The target is Immunity protein 50 from Bacillota.

Target sequence: MGLLLEKTEFELDIQTKDSAFFVSPGDDRDGLQYSIECSFKNKEFEGANVSPALIINWIETNVKKFENLVNLNFEVETVEEADKREDTFYVVEHEPLENYKLTVLEIQNDKAHIKCIGTAIIDGYSVPYTTGEFEIDCWLPIITNQNDWAKFDL

Starting minibinder: MLEKLIELLEEIIEVYRIYRFAVERYKESGEDLDDYLSMKDYKNKLFRLIREFRKELIRYIREIRRR

Here is the predicted structure of the unmutated complex.
Amino acid sequence: MGLLLEKTEFELDIQTKDSAFFVSPGDDRDGLQYSIECSFKNKEFEGANVSPALIINWIETNVKKFENLVNLNFEVETVEEADKREDTFYVVEHEPLENYKLTVLEIQNDKAHIKCIGTAIIDGYSVPYTTGEFEIDCWLPIITNQNDWAKFDL
Amino acid sequence: MLEKLIELLEEIIEVYRIYRFAVERYKESGEDLDDYLSMKDYKNKLFRLIREFRKELIRYIREIRRR
Repeated sequence: MGLLLEKTEFELDIQTKDSAFFVSPGDDRDGLQYSIECSFKNKEFEGANVSPALIINWIETNVKKFENLVNLNFEVETVEEADKREDTFYVVEHEPLENYKLTVLEIQNDKAHIKCIGTAIIDGYSVPYTTGEFEIDCWLPIITNQNDWAKFDL
Repeated sequence: MLEKLIELLEEIIEVYRIYRFAVERYKESGEDLDDYLSMKDYKNKLFRLIREFRKELIRYIREIRRR
């Protein structure tokens, strides 16, 4: 469980507040919002040591109940949309994602099982940019208030 | 080019100061979630500014080398 970036596997870092599934109420009568962050442990990738990270900012939903987040999909198809949303993937720099699809697979034991697939910019300073395909499959601590951190020794 | 670099650097410094205060507020609040998320928002804004500064700096260096 973790990240597959091209052909390299990275392990999720669970000893950080930066690996979490955040859930917040929406505006007044709106549904729940969720966001995710994944931080991955350091590993050699293409001749350098990197610690990849994913940030997907708030996704608004129409669902009012926590359990109804299961099976939701959210998709971003362009770098322009990801940039406006500030959805990023870090390898050598925090670059906007080129595209992704995020699925909430299940919720169990105060954790959310998510799958995220897409294309990341690996080196946005090269001409042309280099990119890589990624797949993330992991369980993230669900955080709705400050007391939830203690459940995970954070 | 140089003016844009100075502008970006000034904005980076300003956002960094706000981020630093957000970090302290988060700690003083007993790790309140809203303060954590606010801190992360400023951190992400800082990342975006630093990226823009780096891209502009590379552009500037390339311009100097053409001379």

Every structure and outcome here comes from a computer prediction, not a laboratory measurement.

## Mutant 1: position 55

Binder Lys55 lightly brushes target Glu95, Gly124, Tyr125 and Tyr129. What's the verdict on p.Lys55Phe?

Result: Unfavourable, with weaker predicted binding. The mutant has no reliable placement on the target. A flexible, positive side chain probably suits the neighbourhood of target Glu95 better than a rigid ring. The starting design remains the incumbent, the best so far and the base for the next mutant.

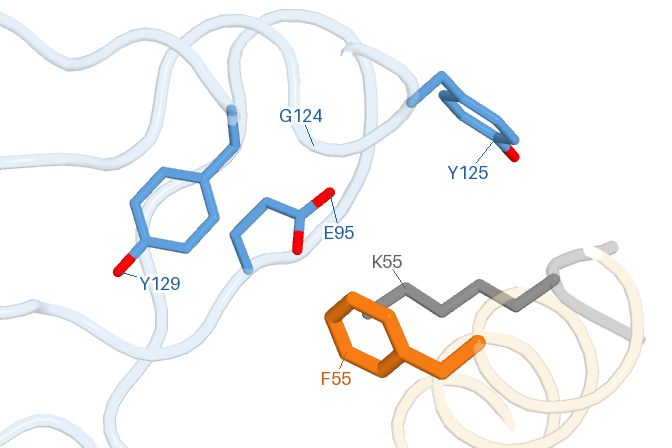
The p.Lys55Phe change, with the old side chain in gray, the new one in orange, and target Glu95, Gly124, Tyr125 and Tyr129 in blue. Only one of the repeated predictions is pictured each time, with dashes for its possible hydrogen bonds; some don't hold up in repeat predictions, and the text doesn't count them.

## Mutant 2: positions 44 and 51

Binder Asn44 grazes target Ile55, while Arg51 forms salt bridges with target Asp83 and Glu95 and rests against Glu93 and Pro96. True or false: p.Asn44Trp/p.Arg51Leu weakens predicted binding.

Result: True, and by a lot. No convincing complex emerges. The bulky tryptophan may not fit, or branched leucine may sit poorly on the acidic patch; this pair cannot tell us which.

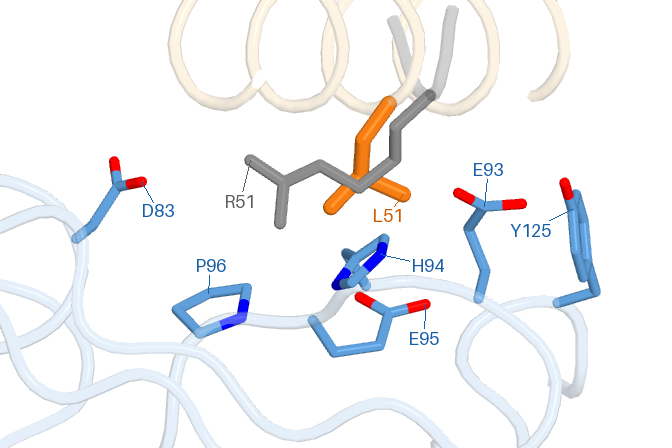
p.Arg51Leu beside target Asp83, Glu93, Glu95 and Pro96.

## Mutant 3: positions 31 and 50

Glu31, in the binder's loop, makes a salt bridge with target Lys17, and binder Ile50 just reaches target Glu93. Is p.Glu31Ser/p.Ile50Arg deleterious to binding?

Result: Yes, it is predicted to be deleterious. The binder's placement becomes uncertain. Serine cannot keep the salt bridge, a plausible cost, though the new arginine may share the blame.

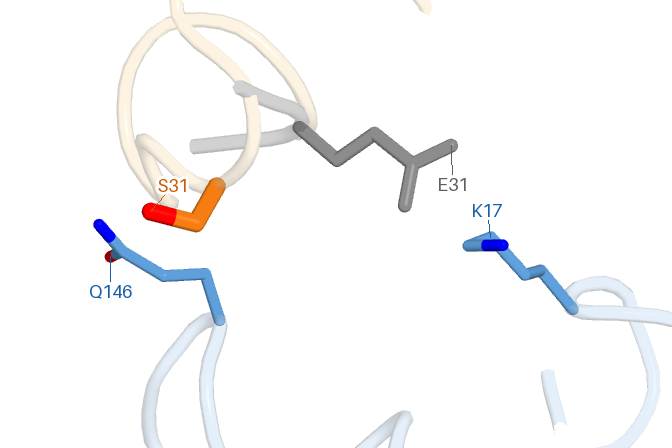
p.Glu31Ser, overlaid on the incumbent's pose, with target Lys17 and Gln146.

## Mutant 4: position 51

Arg51, on the binder's second helix, pairs its charge with target Asp83 and Glu95. How does p.Arg51Met affect complex formation?

Result: Complex formation is predicted to be favoured, and this mutant becomes the incumbent. Met51 lies against target Glu93 and Glu95, and binder Lys55 now meets target Gly124. The lost salt bridges appear dispensable, perhaps because slender methionine covers the carbon stems of the glutamates without the cost of stripping water from a charged tip.

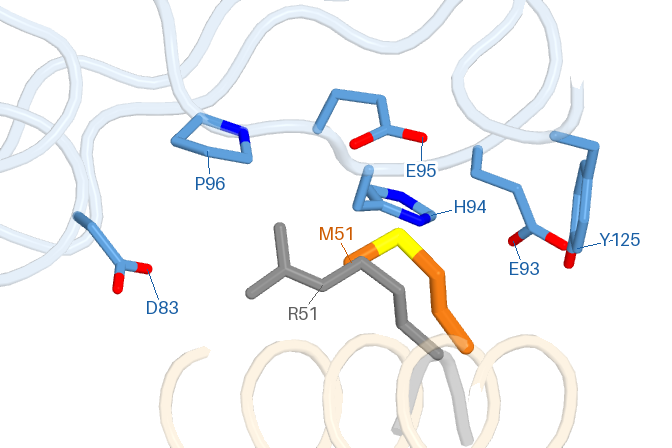
p.Arg51Met among target Asp83, Glu93, His94 and Glu95.

## Mutant 5: positions 31 and 41

Binder Glu31 pairs with target Lys17, while binder Asp41 skims target Asn57. How does p.Glu31Gln/p.Asp41His bind compared with the incumbent?

Result: It is predicted to bind more weakly. Gln31 makes a backbone hydrogen bond to target Gln146, and His41 leans on target Glu86. Binder Tyr26 switches from target Lys17 to Gln146, and binder Tyr36 loses target Lys17 and Asp18. Loosening around Lys17 may outweigh the gains, which include binder Arg48 contacts with target Glu86 and Thr88.

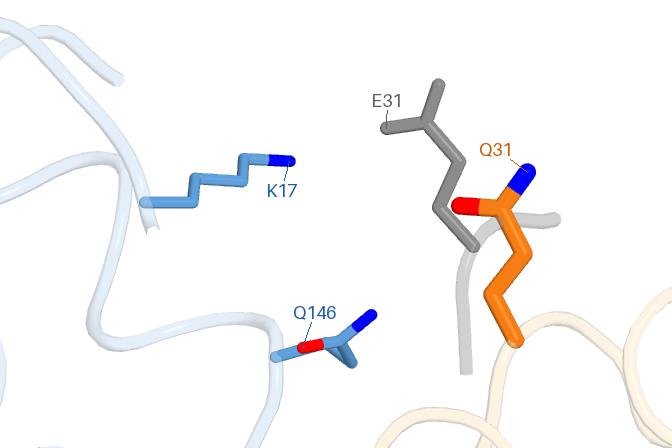
p.Glu31Gln near target Lys17 and Gln146.

## Mutant 6: position 31

Glycine would remove the side chain that links binder Glu31 to target Lys17. What's the verdict on p.Glu31Gly?

Result: Strongly unfavourable, with much weaker predicted binding and no dependable pose. At this stage the binder seems to need the salt bridge, a loop less floppy than glycine makes it, or both.

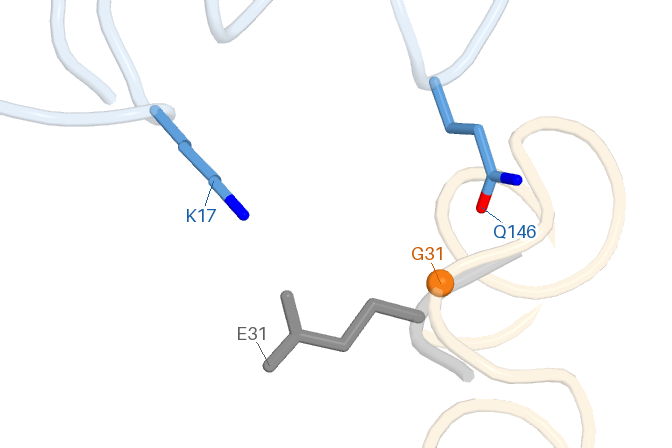
p.Glu31Gly with target Lys17 and Gln146.

## Mutant 7: positions 33 and 58

Binder Leu33 nestles against target Phe22, Ile143, Thr144 and Asn145. Far along the same helix, Ile58 rests on target Tyr125. True or false: p.Leu33Gln/p.Ile58Leu makes a weaker binder.

Result: True, it is predicted to be far weaker, with no trustworthy pose. Polar glutamine on a largely greasy patch is the likelier culprit, although the subtler change at 58 is not tested alone.

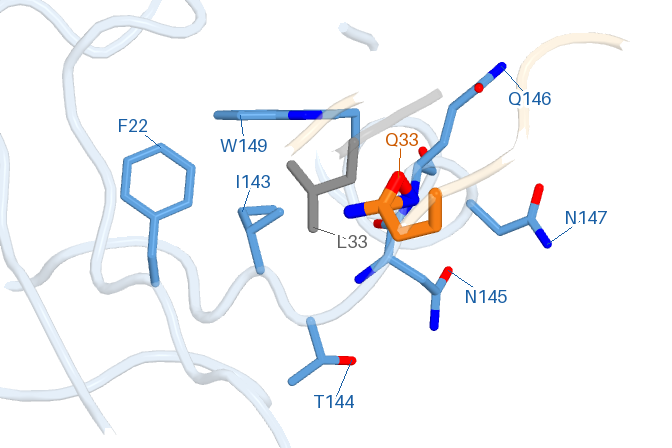
p.Leu33Gln against target Phe22, Ile143, Thr144 and Asn145.

## Mutant 8: positions 36 and 48

Binder Tyr36 lies against target Lys17 and Trp149 and hydrogen-bonds to Asp18. Binder Arg48 pairs with target Asp83 and touches Glu86. Is p.Tyr36Glu/p.Arg48Tyr deleterious?

Result: Yes, severely so in the prediction, which settles on no clear complex. Glutamate at 36 removes a ring and probably repels target Asp18. Tyrosine at 48 may add trouble of its own.

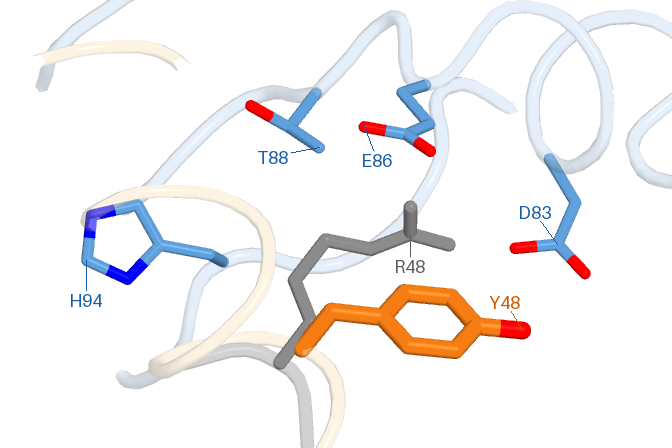
p.Arg48Tyr, overlaid on the incumbent's pose, with target Asp83, Glu86, Thr88 and His94.

## Mutant 9: positions 17 and 51

Arg17, on the binder's first helix, has no lasting target contact, while binder Met51 covers target Glu93 and Glu95. How does p.Arg17Ala/p.Met51Arg bind compared with the incumbent?

Result: It is predicted to bind much more weakly. Restored Arg51 touches both glutamates and forms a salt bridge with Glu95, so the contacts do not explain so large a drop. The direction agrees with mutant 4, and Ala17 might also affect the binder's fold.

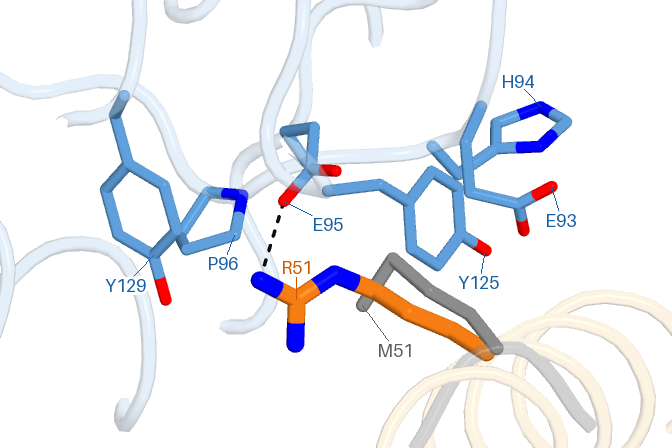
p.Met51Arg beside target Glu93, His94, Glu95 and Pro96.

## Mutant 10: positions 36 and 47

Binder Tyr36 touches target Lys17 and Trp149 and hydrogen-bonds to Asp18, and binder Phe47 presses on target His94. What does p.Tyr36Phe/p.Phe47Gly do to complex formation?

Result: Complex formation is predicted to be favoured, and both changes join the incumbent. Phe36 gives up the hydrogen bond but contacts target Lys17, Phe22 and Trp149. Gly47 hardly reaches His94, yet binder Asn44 now sits against target Ile55 and hydrogen-bonds to Thr88 and the Glu86 backbone. Removing the ring at 47 may let the helix settle closer, but neither change can claim the credit alone.

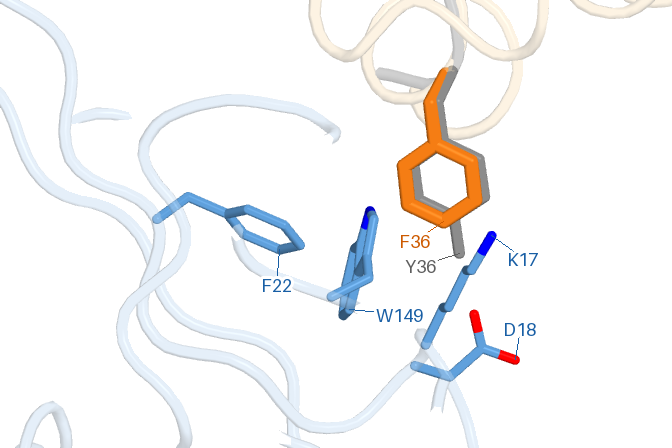
p.Tyr36Phe among target Lys17, Asp18, Phe22 and Trp149.

## Mutant 11: position 48

Binder Arg48 now holds target Asp83 by a salt bridge and a backbone hydrogen bond, hydrogen-bonds to Thr88, and touches Glu86 and His94. What's the verdict on p.Arg48Ile?

Result: Neutral. Predicted binding is about unchanged, so the incumbent stays. Ile48 rests on target Glu86 and Thr88, while binder Glu52 ends up near the like-charged target Asp83. Compact nonpolar packing seems worth about as much as arginine's whole polar network.

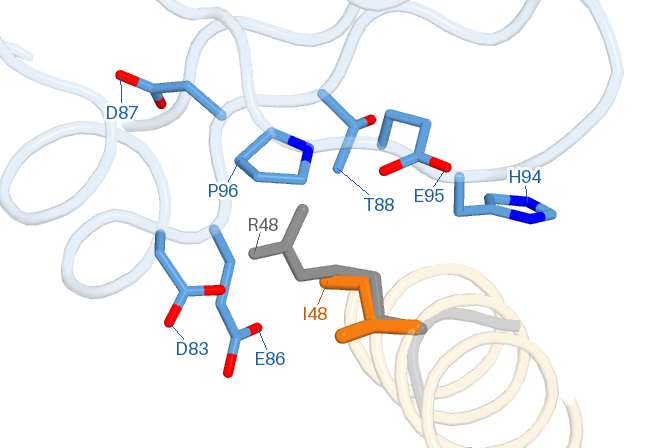
p.Arg48Ile with target Asp83, Glu86, Thr88 and His94.

## Mutant 12: positions 36 and 48

Binder Phe36 contacts target Lys17, Phe22 and Trp149, and binder Arg48 keeps its network around target Asp83. True or false: p.Phe36His/p.Arg48Met makes a weaker binder.

Result: False; predicted binding barely shifts, and the incumbent stands. His36 keeps only target Phe22, while Met48 spreads over target Asp83, Glu86, Thr88 and His94. Binder Lys45 gains target Glu86, but binder Lys40 and Met51 lose target Glu37 and His94, respectively. Gains and losses may cancel.

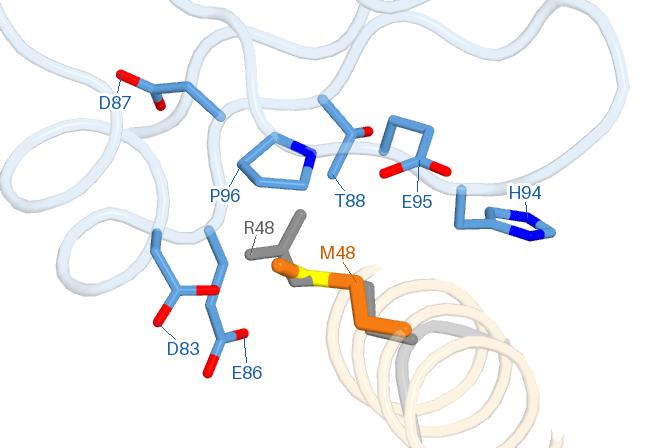
p.Arg48Met against target Asp83, Glu86, Thr88 and His94.

## Mutant 13: positions 41 and 48

Binder Asp41 only brushes target Asn57, whereas binder Arg48 engages target Asp83, Glu86, Thr88 and His94. Is p.Asp41Lys/p.Arg48Ile deleterious?

Result: No; it is predicted to be advantageous, and becomes the incumbent. Ile48 again rests on target Glu86 and Thr88, with binder Glu52 near target Asp83. Lys41 grazes Glu86, and binder Lys45 now lies against it. Since p.Arg48Ile alone is neutral, the gain points to Lys41, at least alongside Ile48. Swapping a negative charge for a positive one probably suits this acidic surface even without close contact.

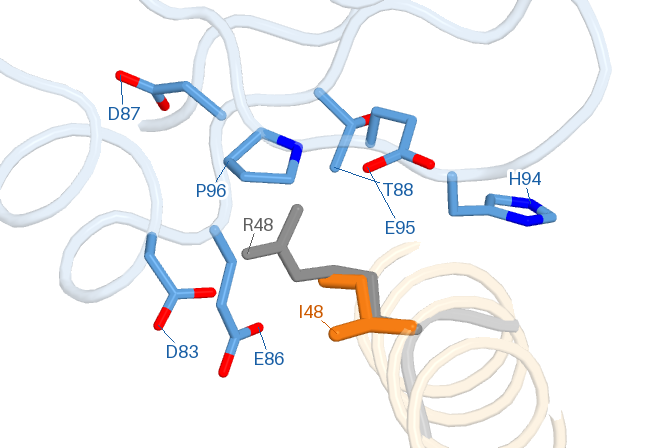
p.Arg48Ile near target Asp83, Glu86, Asp87 and Thr88.

## Mutant 14: positions 15 and 31

Binder Val15, on the first helix, makes no regular target contact, and binder Glu31 still pairs with target Lys17. How does p.Val15Ala/p.Glu31Gly bind compared with the incumbent?

Result: It is predicted to bind about as well, and is not kept. Gly31 merely skims target Gln146, and binder Lys45 loses its packing against target Glu86. The same glycine is very costly in mutant 6. Perhaps the improved interface now depends less on the loop, though compensation by Ala15 is possible.

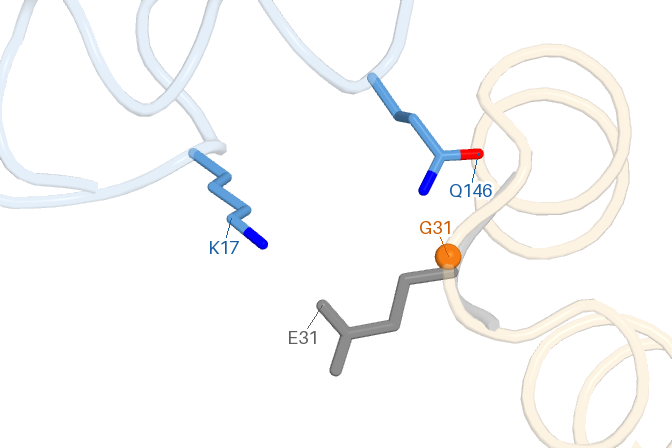
p.Glu31Gly beside target Lys17 and Gln146.

## Mutant 15: position 45

Binder Lys45 lies along target Glu86 and forms a salt bridge with it. What does p.Lys45Arg do to complex formation?

Result: It is predicted to leave complex formation essentially unaffected, so Lys45 stays. Arginine makes the same contacts, suggesting that either long, positive side chain will serve.

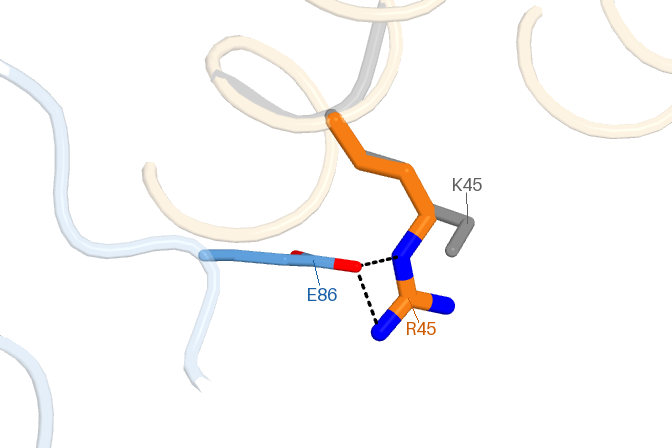
p.Lys45Arg next to target Glu86.

## Mutant 16: positions 33 and 44

Binder Leu33 occupies the patch around target Phe22 and Ile143, and binder Asn44 engages target Ile55, Glu86 and Thr88. What's the verdict on p.Leu33Phe/p.Asn44Gln?

Result: Unfavourable, with weaker predicted binding. Both new residues keep the old partners, and Phe33 adds target Gln146. Binder Tyr26 and Arg54 also gain contacts with target Lys17 and Glu93, respectively. The contacts do not explain the loss; one or both larger side chains may fit less comfortably.

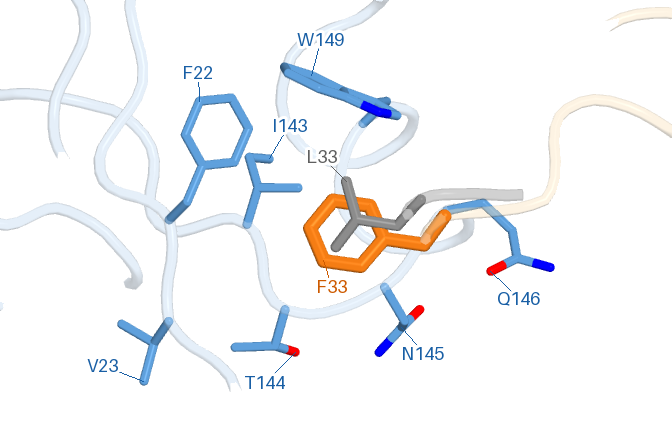
p.Leu33Phe among target Phe22, Ile143, Thr144, Asn145 and Gln146.

## Mutant 17: positions 45 and 54

Binder Lys45 pairs with target Glu86, while binder Arg54 pairs with target Glu93 and leans on Tyr125. True or false: p.Lys45Met/p.Arg54Glu makes a weaker binder.

Result: True, it is predicted to be weaker. Met45 still touches target Glu86, and Glu54 touches and hydrogen-bonds to target Tyr125, but both salt bridges are gone and Glu54 sits near negative target Glu93. Poorer charge matching is the likely cause.

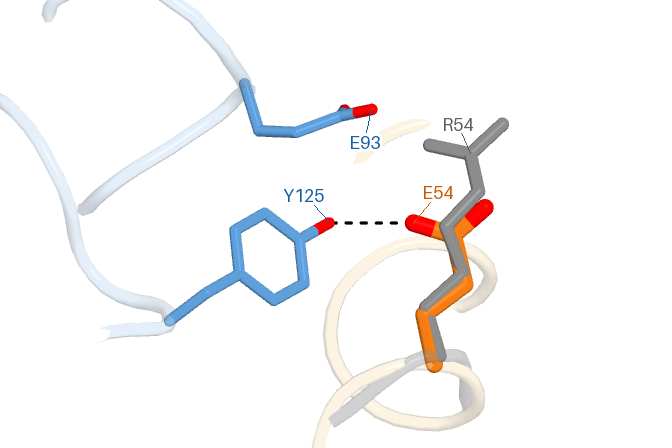
p.Arg54Glu with target Glu93 and Tyr125.

## Mutant 18: position 25

Arg25, on the binder's first helix, has no consistent contact with the target. Is p.Arg25Lys deleterious?

Result: No, it is predicted to be neutral, and the incumbent stays. Lysine finds no steady partner either and preserves the charge, which presumably leaves the interface undisturbed.

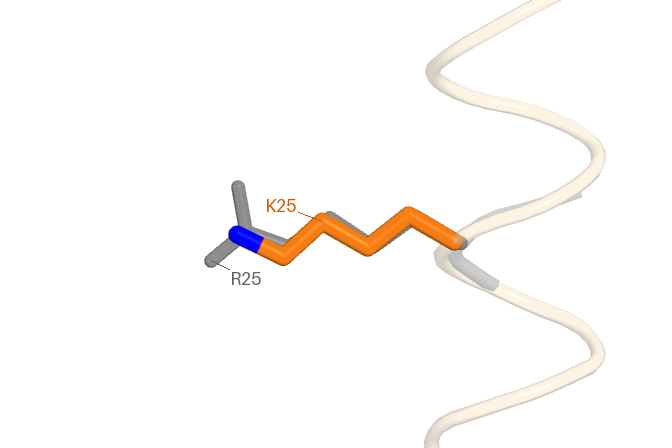
p.Arg25Lys, with no target residue near enough to draw.

## What this target wants

The best design is mutant 13, carrying p.Tyr36Phe/p.Asp41Lys/p.Phe47Gly/p.Arg48Ile/p.Arg51Met. Its interface is modelled with confidence, and it is predicted to bind far better than the starting design.

Final sequence: MLEKLIELLEEIIEVYRIYRFAVERYKESGEDLDDFLSMKKYKNKLGILIMEFRKELIRYIREIRRR

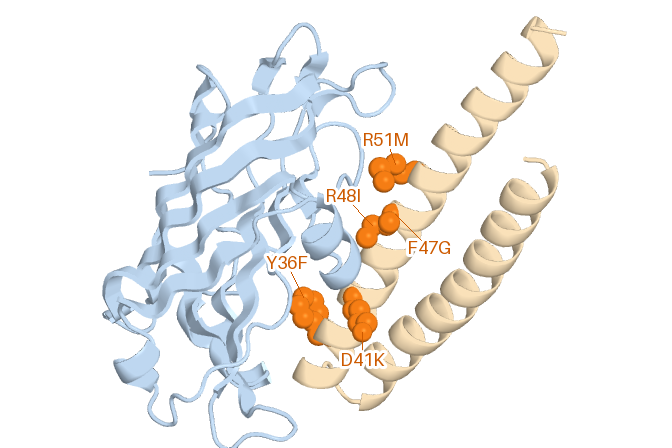
The final complex, with the target in pale blue, the binder in pale orange, and side chains that differ from the start as orange spheres.

The predictions favour an interface carried by the binder's second helix, with nonpolar side chains towards both ends. Binder Leu33, Phe36 and Leu37 gather around target Phe22, reaching Ile143, Trp149 and Trp58, respectively, while binder Ile58 rests on target Tyr125.

In the middle, they favour methionine over arginine at binder position 51, across target Glu93, His94 and Glu95. Position 48 does equally well with isoleucine or arginine. Glycine at 47, introduced together with Phe36, accompanies hydrogen bonds from binder Asn44 to target Thr88 and the Glu86 backbone.

Around this packing, they favour positive charge facing the target's acids: binder Lys40 for target Asp18 and Glu37, Lys41 and a lysine or arginine at 45 near Glu86, Arg54 for Glu93, and Lys55 for Glu95. In the loop, binder Glu31 complements target Lys17, though it appears less essential in the final design.

The predictions argue against phenylalanine at binder position 55. With less certainty, because these changes come in pairs, they also discourage polar or larger residues at 33, larger ones at 44, and negative charge at 36 or 54. Extra contacts alone are no guarantee of better predicted binding.